How does a small protein grip a surface that mixes charged side chains, small nonpolar ones and exposed backbone? It must cover the greasy parts without stranding the polar groups beside them. That was the problem posed by this largely helical site on a flowering-plant peptidyl-tRNA hydrolase.

Target sequence: MNSFRYPSSNSKKVFVVRQDLKMGAGKIASQCAHAATGMYSELMQSNRYVLRQWELCGQAKIVVTCKNQQEMNKLKDAAESIGLPTFTVADAGRTQVSAGSKTVLAIGPGNKSAVDSVTGKQRLL

The starting design was a helical minibinder of 63 residues: SEEALRERFGNDPDALREQLERIRNFREAYENGELDGLSEEQLQAILEIMDQNEDILRRIQAQ

A model of the two together, with the target as the first chain:
Amino acid sequence: MNSFRYPSSNSKKVFVVRQDLKMGAGKIASQCAHAATGMYSELMQSNRYVLRQWELCGQAKIVVTCKNQQEMNKLKDAAESIGLPTFTVADAGRTQVSAGSKTVLAIGPGNKSAVDSVTGKQRLL
Amino acid sequence: SEEALRERFGNDPDALREQLERIRNFREAYENGELDGLSEEQLQAILEIMDQNEDILRRIQAQ
């Protein structure tokens, strides 16, 4: 544990992308951007402490995949069960995916080991 | 950490109750074998964090 950096550099954010939707790179990028802005907006309204962690200690964002919606739902439930913030992007259905499809799940910000306990086995995109 | 949990839940009893319910529901899903997509190693790590958080949340609730 190395903590000579202050505030802590232990925060992590992860975006989980559904592999089964077969989104192209540009769509993935836009959906992850929606996830980031949606999470920020959610935290501004609901959780000032976590928003300050986002602002002060923002760490590496990592993009991983999951196989399908069922796996995404399990990851979301696991993250929420240990108190990590989550945000799910629902696509408007304009390109590549049907309307209402859950395309990206944002998890965090949160302690790196807590985030890794949920998403550490997921493949990097 | 306890400080983070107190800040997030200490003045919001509805959110605290909802969080305890999420913990209970996840534990039940684990016991019922409904979490196939997560490895046992992941599940044990998550459960340990949940147990630590639950202890703290119940102390906050009792205040």

Nothing was measured, so every structure and outcome here is a computed prediction. Each design added a mutation to the current lead, the best binder so far, and was compared with it.

The first design was M50->H, in the binder's helix 3, where methionine lay against target S81. The way I see it, the prediction was a loss for binding. The variant could not be placed reliably on the target. A rigid, polar ring may have fitted poorly where a flexible, nonpolar chain could adapt.

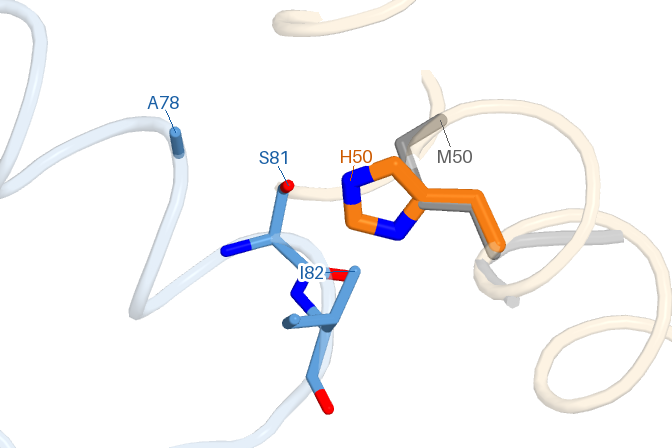
M50->H overlaid on the earlier pose, with the old side chain gray, the new one orange, and target A78, S81 and I82 blue. In every panel, a dashed line is a polar contact in that particular model; only those that persist from model to model count as bonds in the text.

In helix 1, R8->N replaced an arginine that touched target N47 and hydrogen-bonded to the backbone of G83. Predicted binding was on par with that of the current lead, which stayed in place. Asparagine gave up the G83 bond but made one to N47, plausibly an even trade.

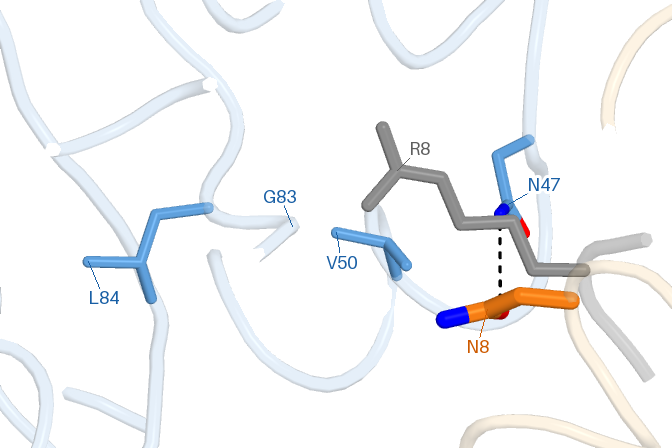
R8->N near target N47 and G83.

S39->E changed a loop serine that only grazed target K121. The binder bearing it was predicted to engage the target far more tightly, and it became the current lead. Glutamate lay along K121 and formed a salt bridge with it, while binder L38 gained contact with target K74. The longer, negative side chain probably supplied both the reach and the charge that serine lacked.

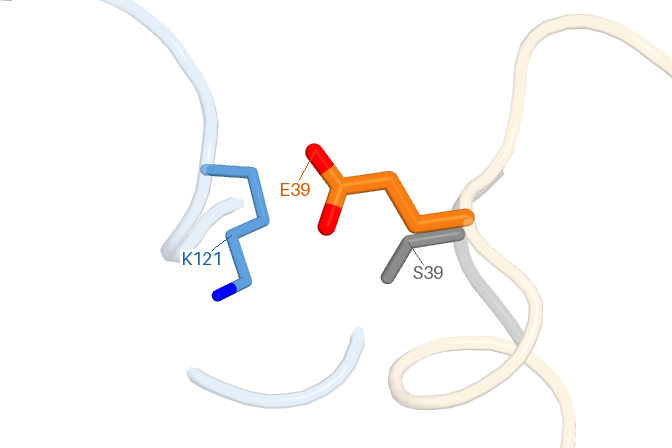
S39->E beside target K121.

Also in that loop, E34->L replaced a glutamate with only a faint contact to target K74. Per the prediction, it appeared to compromise binding severely and was dropped. Leucine touched K74 just as faintly, so the contacts did not explain the result. Losing a negative charge near the lysine was one possibility.

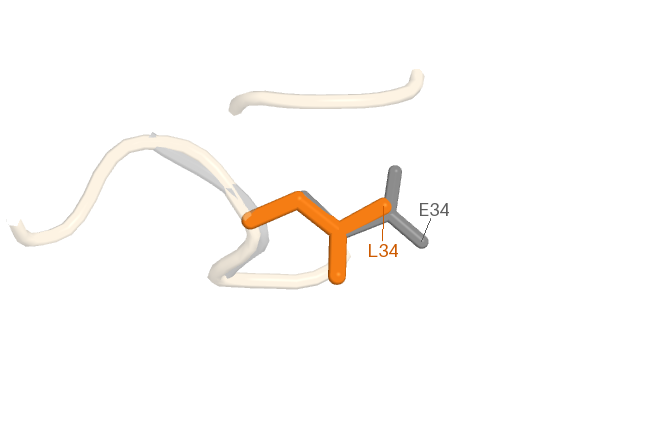
E34->L, with no target residue close enough to be drawn.

M50->A returned to the methionine resting on target S81. Its predicted affinity class was improved, and it joined S39->E in the current lead. Alanine merely brushed target S81 and I82, but binder I46 now reached target A78. A small, helix-friendly residue may have let its neighbors settle closer, a reminder that a side chain can touch the target and still be in the way.

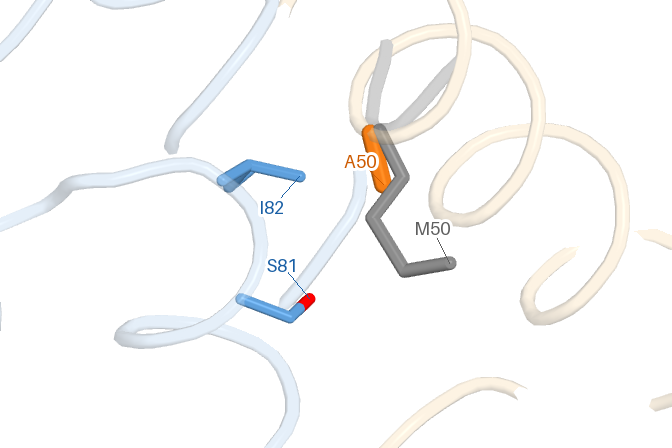
M50->A near target S81 and I82.

L5->I altered a helix 1 leucine with no lasting target contact. As I read the prediction, it was a non-event for binding, and the leucine stayed. Isoleucine found no steady partner either, so this conservative swap presumably left the interface alone.

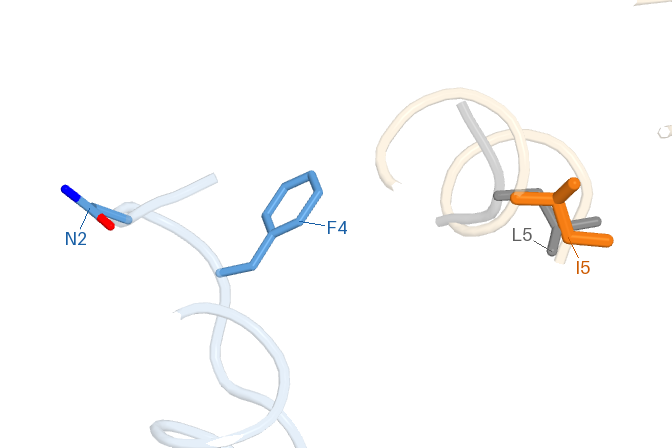
L5->I near target N2 and F4.

A50->D replaced the new alanine, which sat lightly against target S81 and I82. Predicted binding was far worse than that of the current lead, and no dependable bound arrangement emerged. Aspartate probably paid heavily for shedding water with no positive partner at hand. Together with histidine, it suggested that this spot disliked polar side chains.

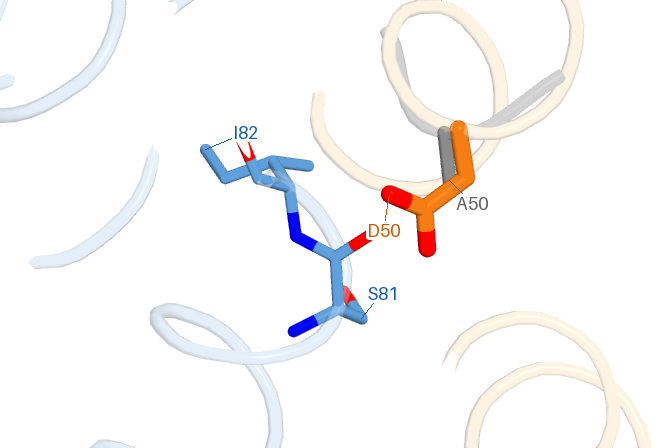
A50->D overlaid on the earlier pose, near target S81 and I82.

In helix 2, Q19->V replaced a glutamine that hydrogen-bonded to the backbone of target E80 and S81. This binder was expected to engage the target far less tightly than the current lead. Valine only skimmed E80 and G83. Binder R22 gained a salt bridge to E80 and binder I23 a contact with S81, but these apparently could not replace the backbone bonds.

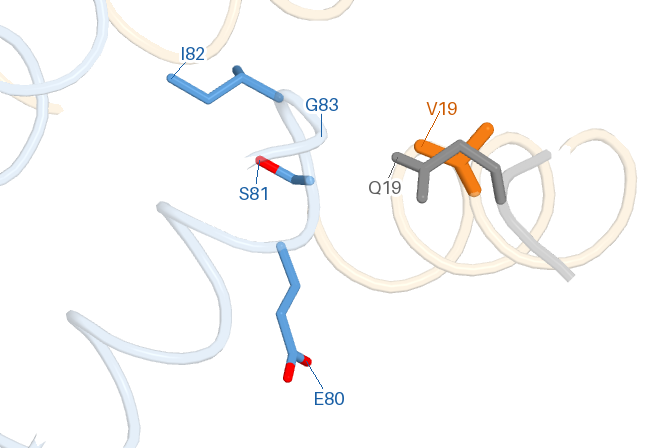
Q19->V beside target E80, S81 and G83.

I46->T changed a helix 3 isoleucine nestled against target A78, S117 and V118. In the model it appeared to compromise binding, and isoleucine was kept. Threonine held on to A78 and hydrogen-bonded to the S117 backbone, but lost V118. Binder L38, Q42 and A45 gained contacts with target E71, K121 and S117, respectively, while the salt bridges from binder D36 to K74 and binder E39 to K121 disappeared. Less nonpolar bulk may have unsettled the surrounding fit.

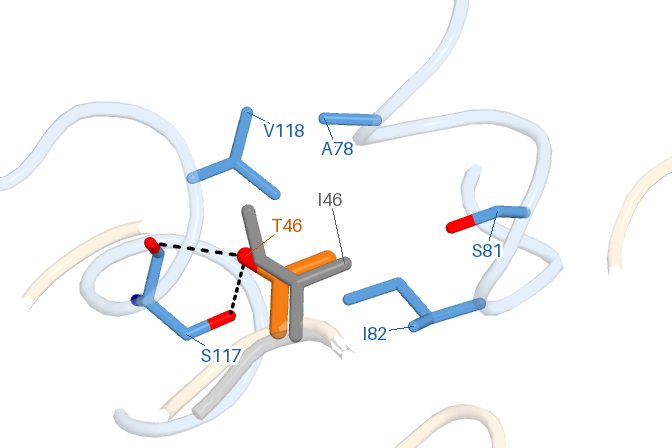
I46->T among target A78, S117 and V118.

I46->S addressed the same isoleucine and its contacts with target A78, S117 and V118. Its predicted affinity class was heavily compromised, so the current lead stood. The model found no convincing way to seat this variant. The decline from isoleucine through threonine to serine suggested that this patch needed hydrocarbon more than a hydroxyl.

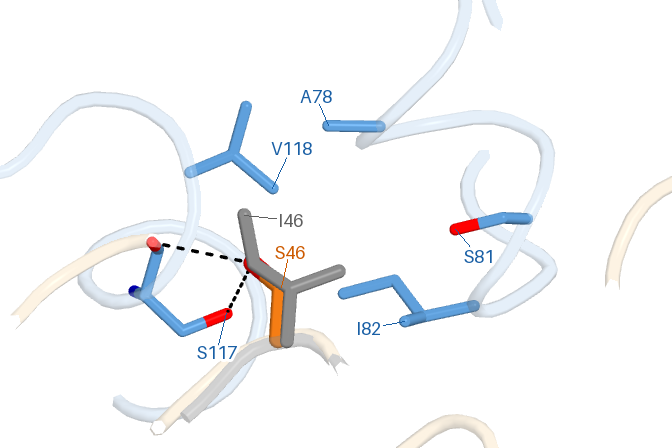
I46->S overlaid on the earlier pose, among target A78, S117 and V118.

Back in helix 1, E7->Y replaced a glutamate that by now only brushed target Y49. To my eye, the prediction showed a loss for binding, and the mutation was not kept. The new ring did rest against Y49, so the contacts offered no explanation. A fuller contact did not guarantee a better design.

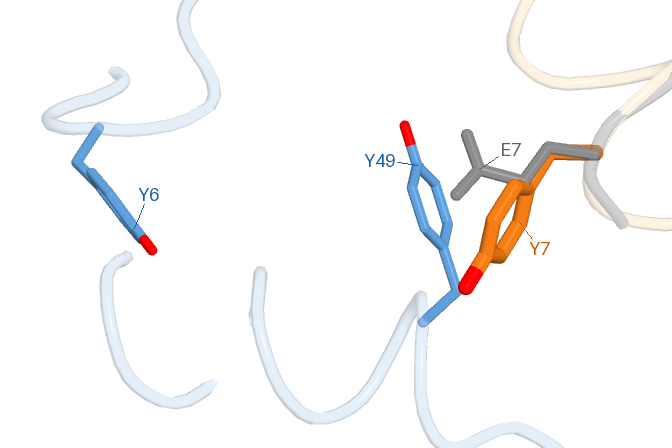
E7->Y near target Y6 and Y49.

Q19->F revisited the glutamine bonded to the backbone of target E80 and S81. Computed binding was far worse than that of the current lead. Phenylalanine spread across target S81, I82 and G83, while binder R22 lost its contact with E80. Neither a small nor a large nonpolar residue had substituted for glutamine, probably because neither could make its hydrogen bonds.

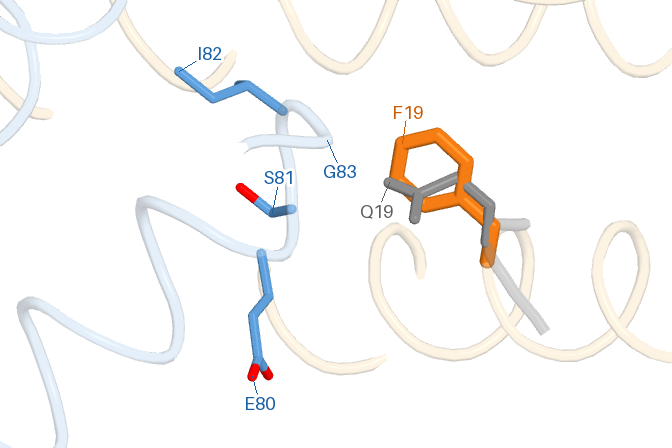
Q19->F beside target E80, S81, I82 and G83.

At the binder's N-terminus, S1->N changed a serine in marginal contact with target R5. The variant was predicted to engage the target about as tightly as the current lead, which was retained. Asparagine made no persistent contact, and there had probably been little to lose at this tip.

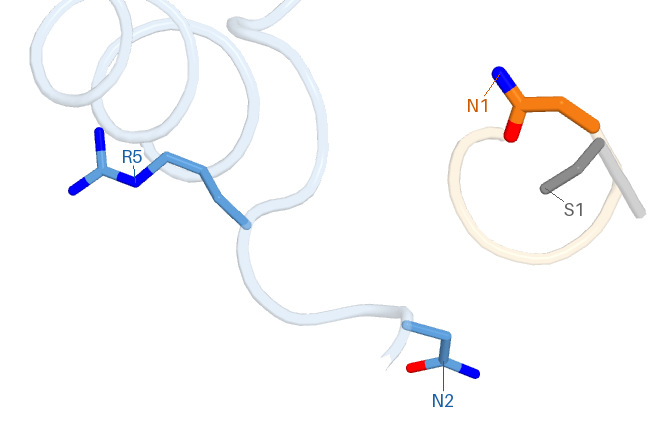
S1->N near target N2 and R5.

N53->L replaced a helix 3 asparagine that had hydrogen-bonded to the backbone of target I82 in the starting design but only grazed that residue in the current lead. According to the prediction, it appeared to compromise binding greatly and was discarded. Leucine pressed against I82, and the binder shifted on the target. A nonpolar group beside exposed backbone may have favored a different, poorer placement.

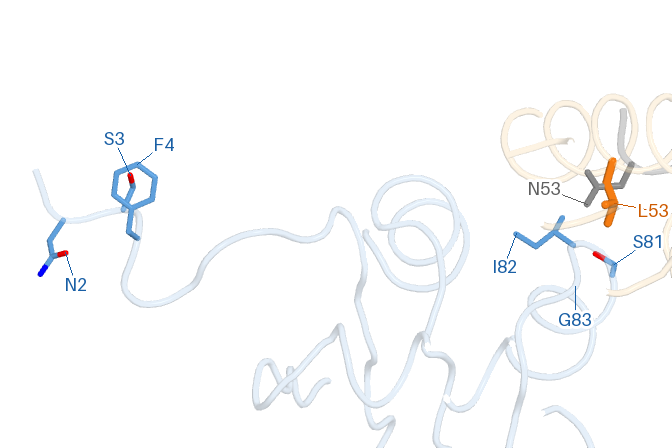
N53->L near target S81, I82 and G83.

L35->S changed a loop leucine that leaned on target K74. Its computed affinity class was sharply compromised, and leucine stayed. Serine scarcely reached K74, the binder moved, and binder D36 lost its salt bridge to that lysine. Lysine has a long hydrocarbon stem beneath its charge, and a large neighbor covering it may have steadied the loop.

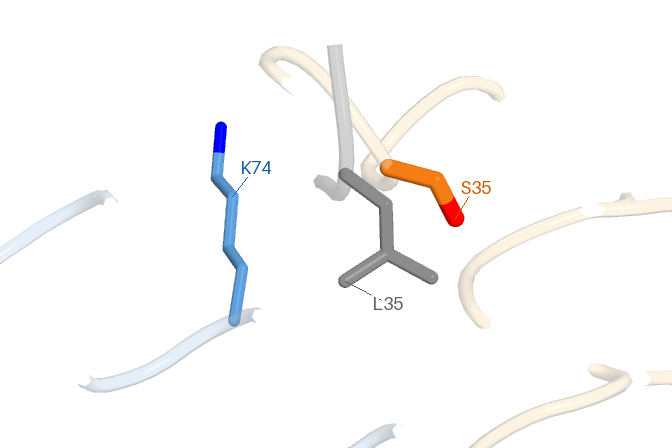
L35->S beside target K74.

In helix 2, F26->K replaced a phenylalanine lying across target D77, A78 and S81. I read the prediction as a large loss for binding, leaving the current lead unchanged. No trustworthy complex was obtained. Although D77 offered an opposite charge, a flexible lysine probably could not cover this surface as a flat ring did.

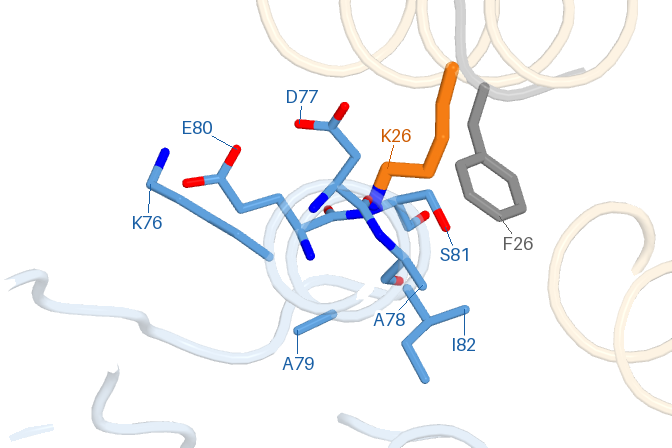
F26->K overlaid on the earlier pose, near target D77, A78 and S81.

F26->I changed the same ring over target D77, A78 and S81. Modelled binding was far worse than that of the current lead. Isoleucine kept D77 and S81 but missed A78. Being nonpolar was apparently not enough, and the ring's breadth and shape seemed to matter too.

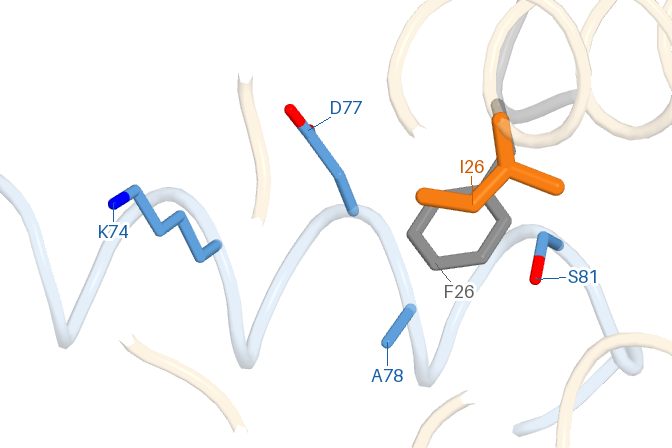
F26->I near target D77, A78 and S81.

L35->Y returned to the loop leucine against target K74. This binder was predicted to engage the target more tightly, and it became the current lead. Tyrosine kept the K74 contact and extended to target D77, both touching it and hydrogen-bonding to it. The ring likely did leucine's job on the lysine stem while the hydroxyl added a polar link.

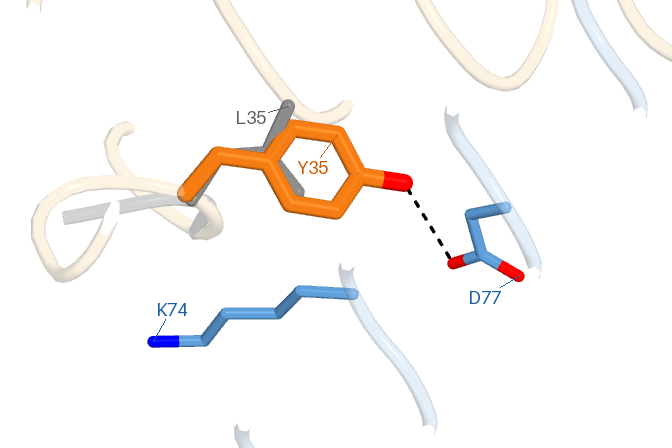
L35->Y beside target K74 and D77.

That design was the best overall. It carried L35->Y + S39->E + M50->A and was predicted to bind far better than the starting design, with a confidently modelled interface.

Final sequence: SEEALRERFGNDPDALREQLERIRNFREAYENGEYDGLEEEQLQAILEIADQNEDILRRIQAQ

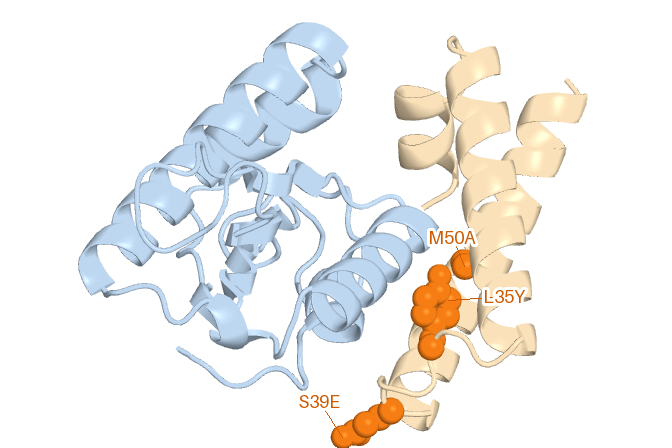
The final complex, with the target pale blue, the binder pale orange and the side chains that differ from the start as orange spheres.

For this target, the predictions favored a close nonpolar fit bordered by well-placed polar groups. At the center, they preferred a broad aromatic ring at binder position 26 over target D77, A78 and S81, a sizable hydrophobic residue at 46 by target A78 and S117, and a small nonpolar one at 50. At the border, they favored glutamine at binder 19 for the target's E80 and S81 backbone, tyrosine at 35 for target K74 and D77, and glutamate at 39 for target K121. Binder R22, L38, Q42 and I49 also touched the target but were never varied, while positions 1, 5 and 8 tolerated the swaps tried.

The predictions argued against polar or charged residues at binder 46 and 50, giving up the ring at 26, and shrinking 35. They also disfavored the greasier replacements tried for binder E7, Q19, E34 and N53, even where these made fuller contact with the target.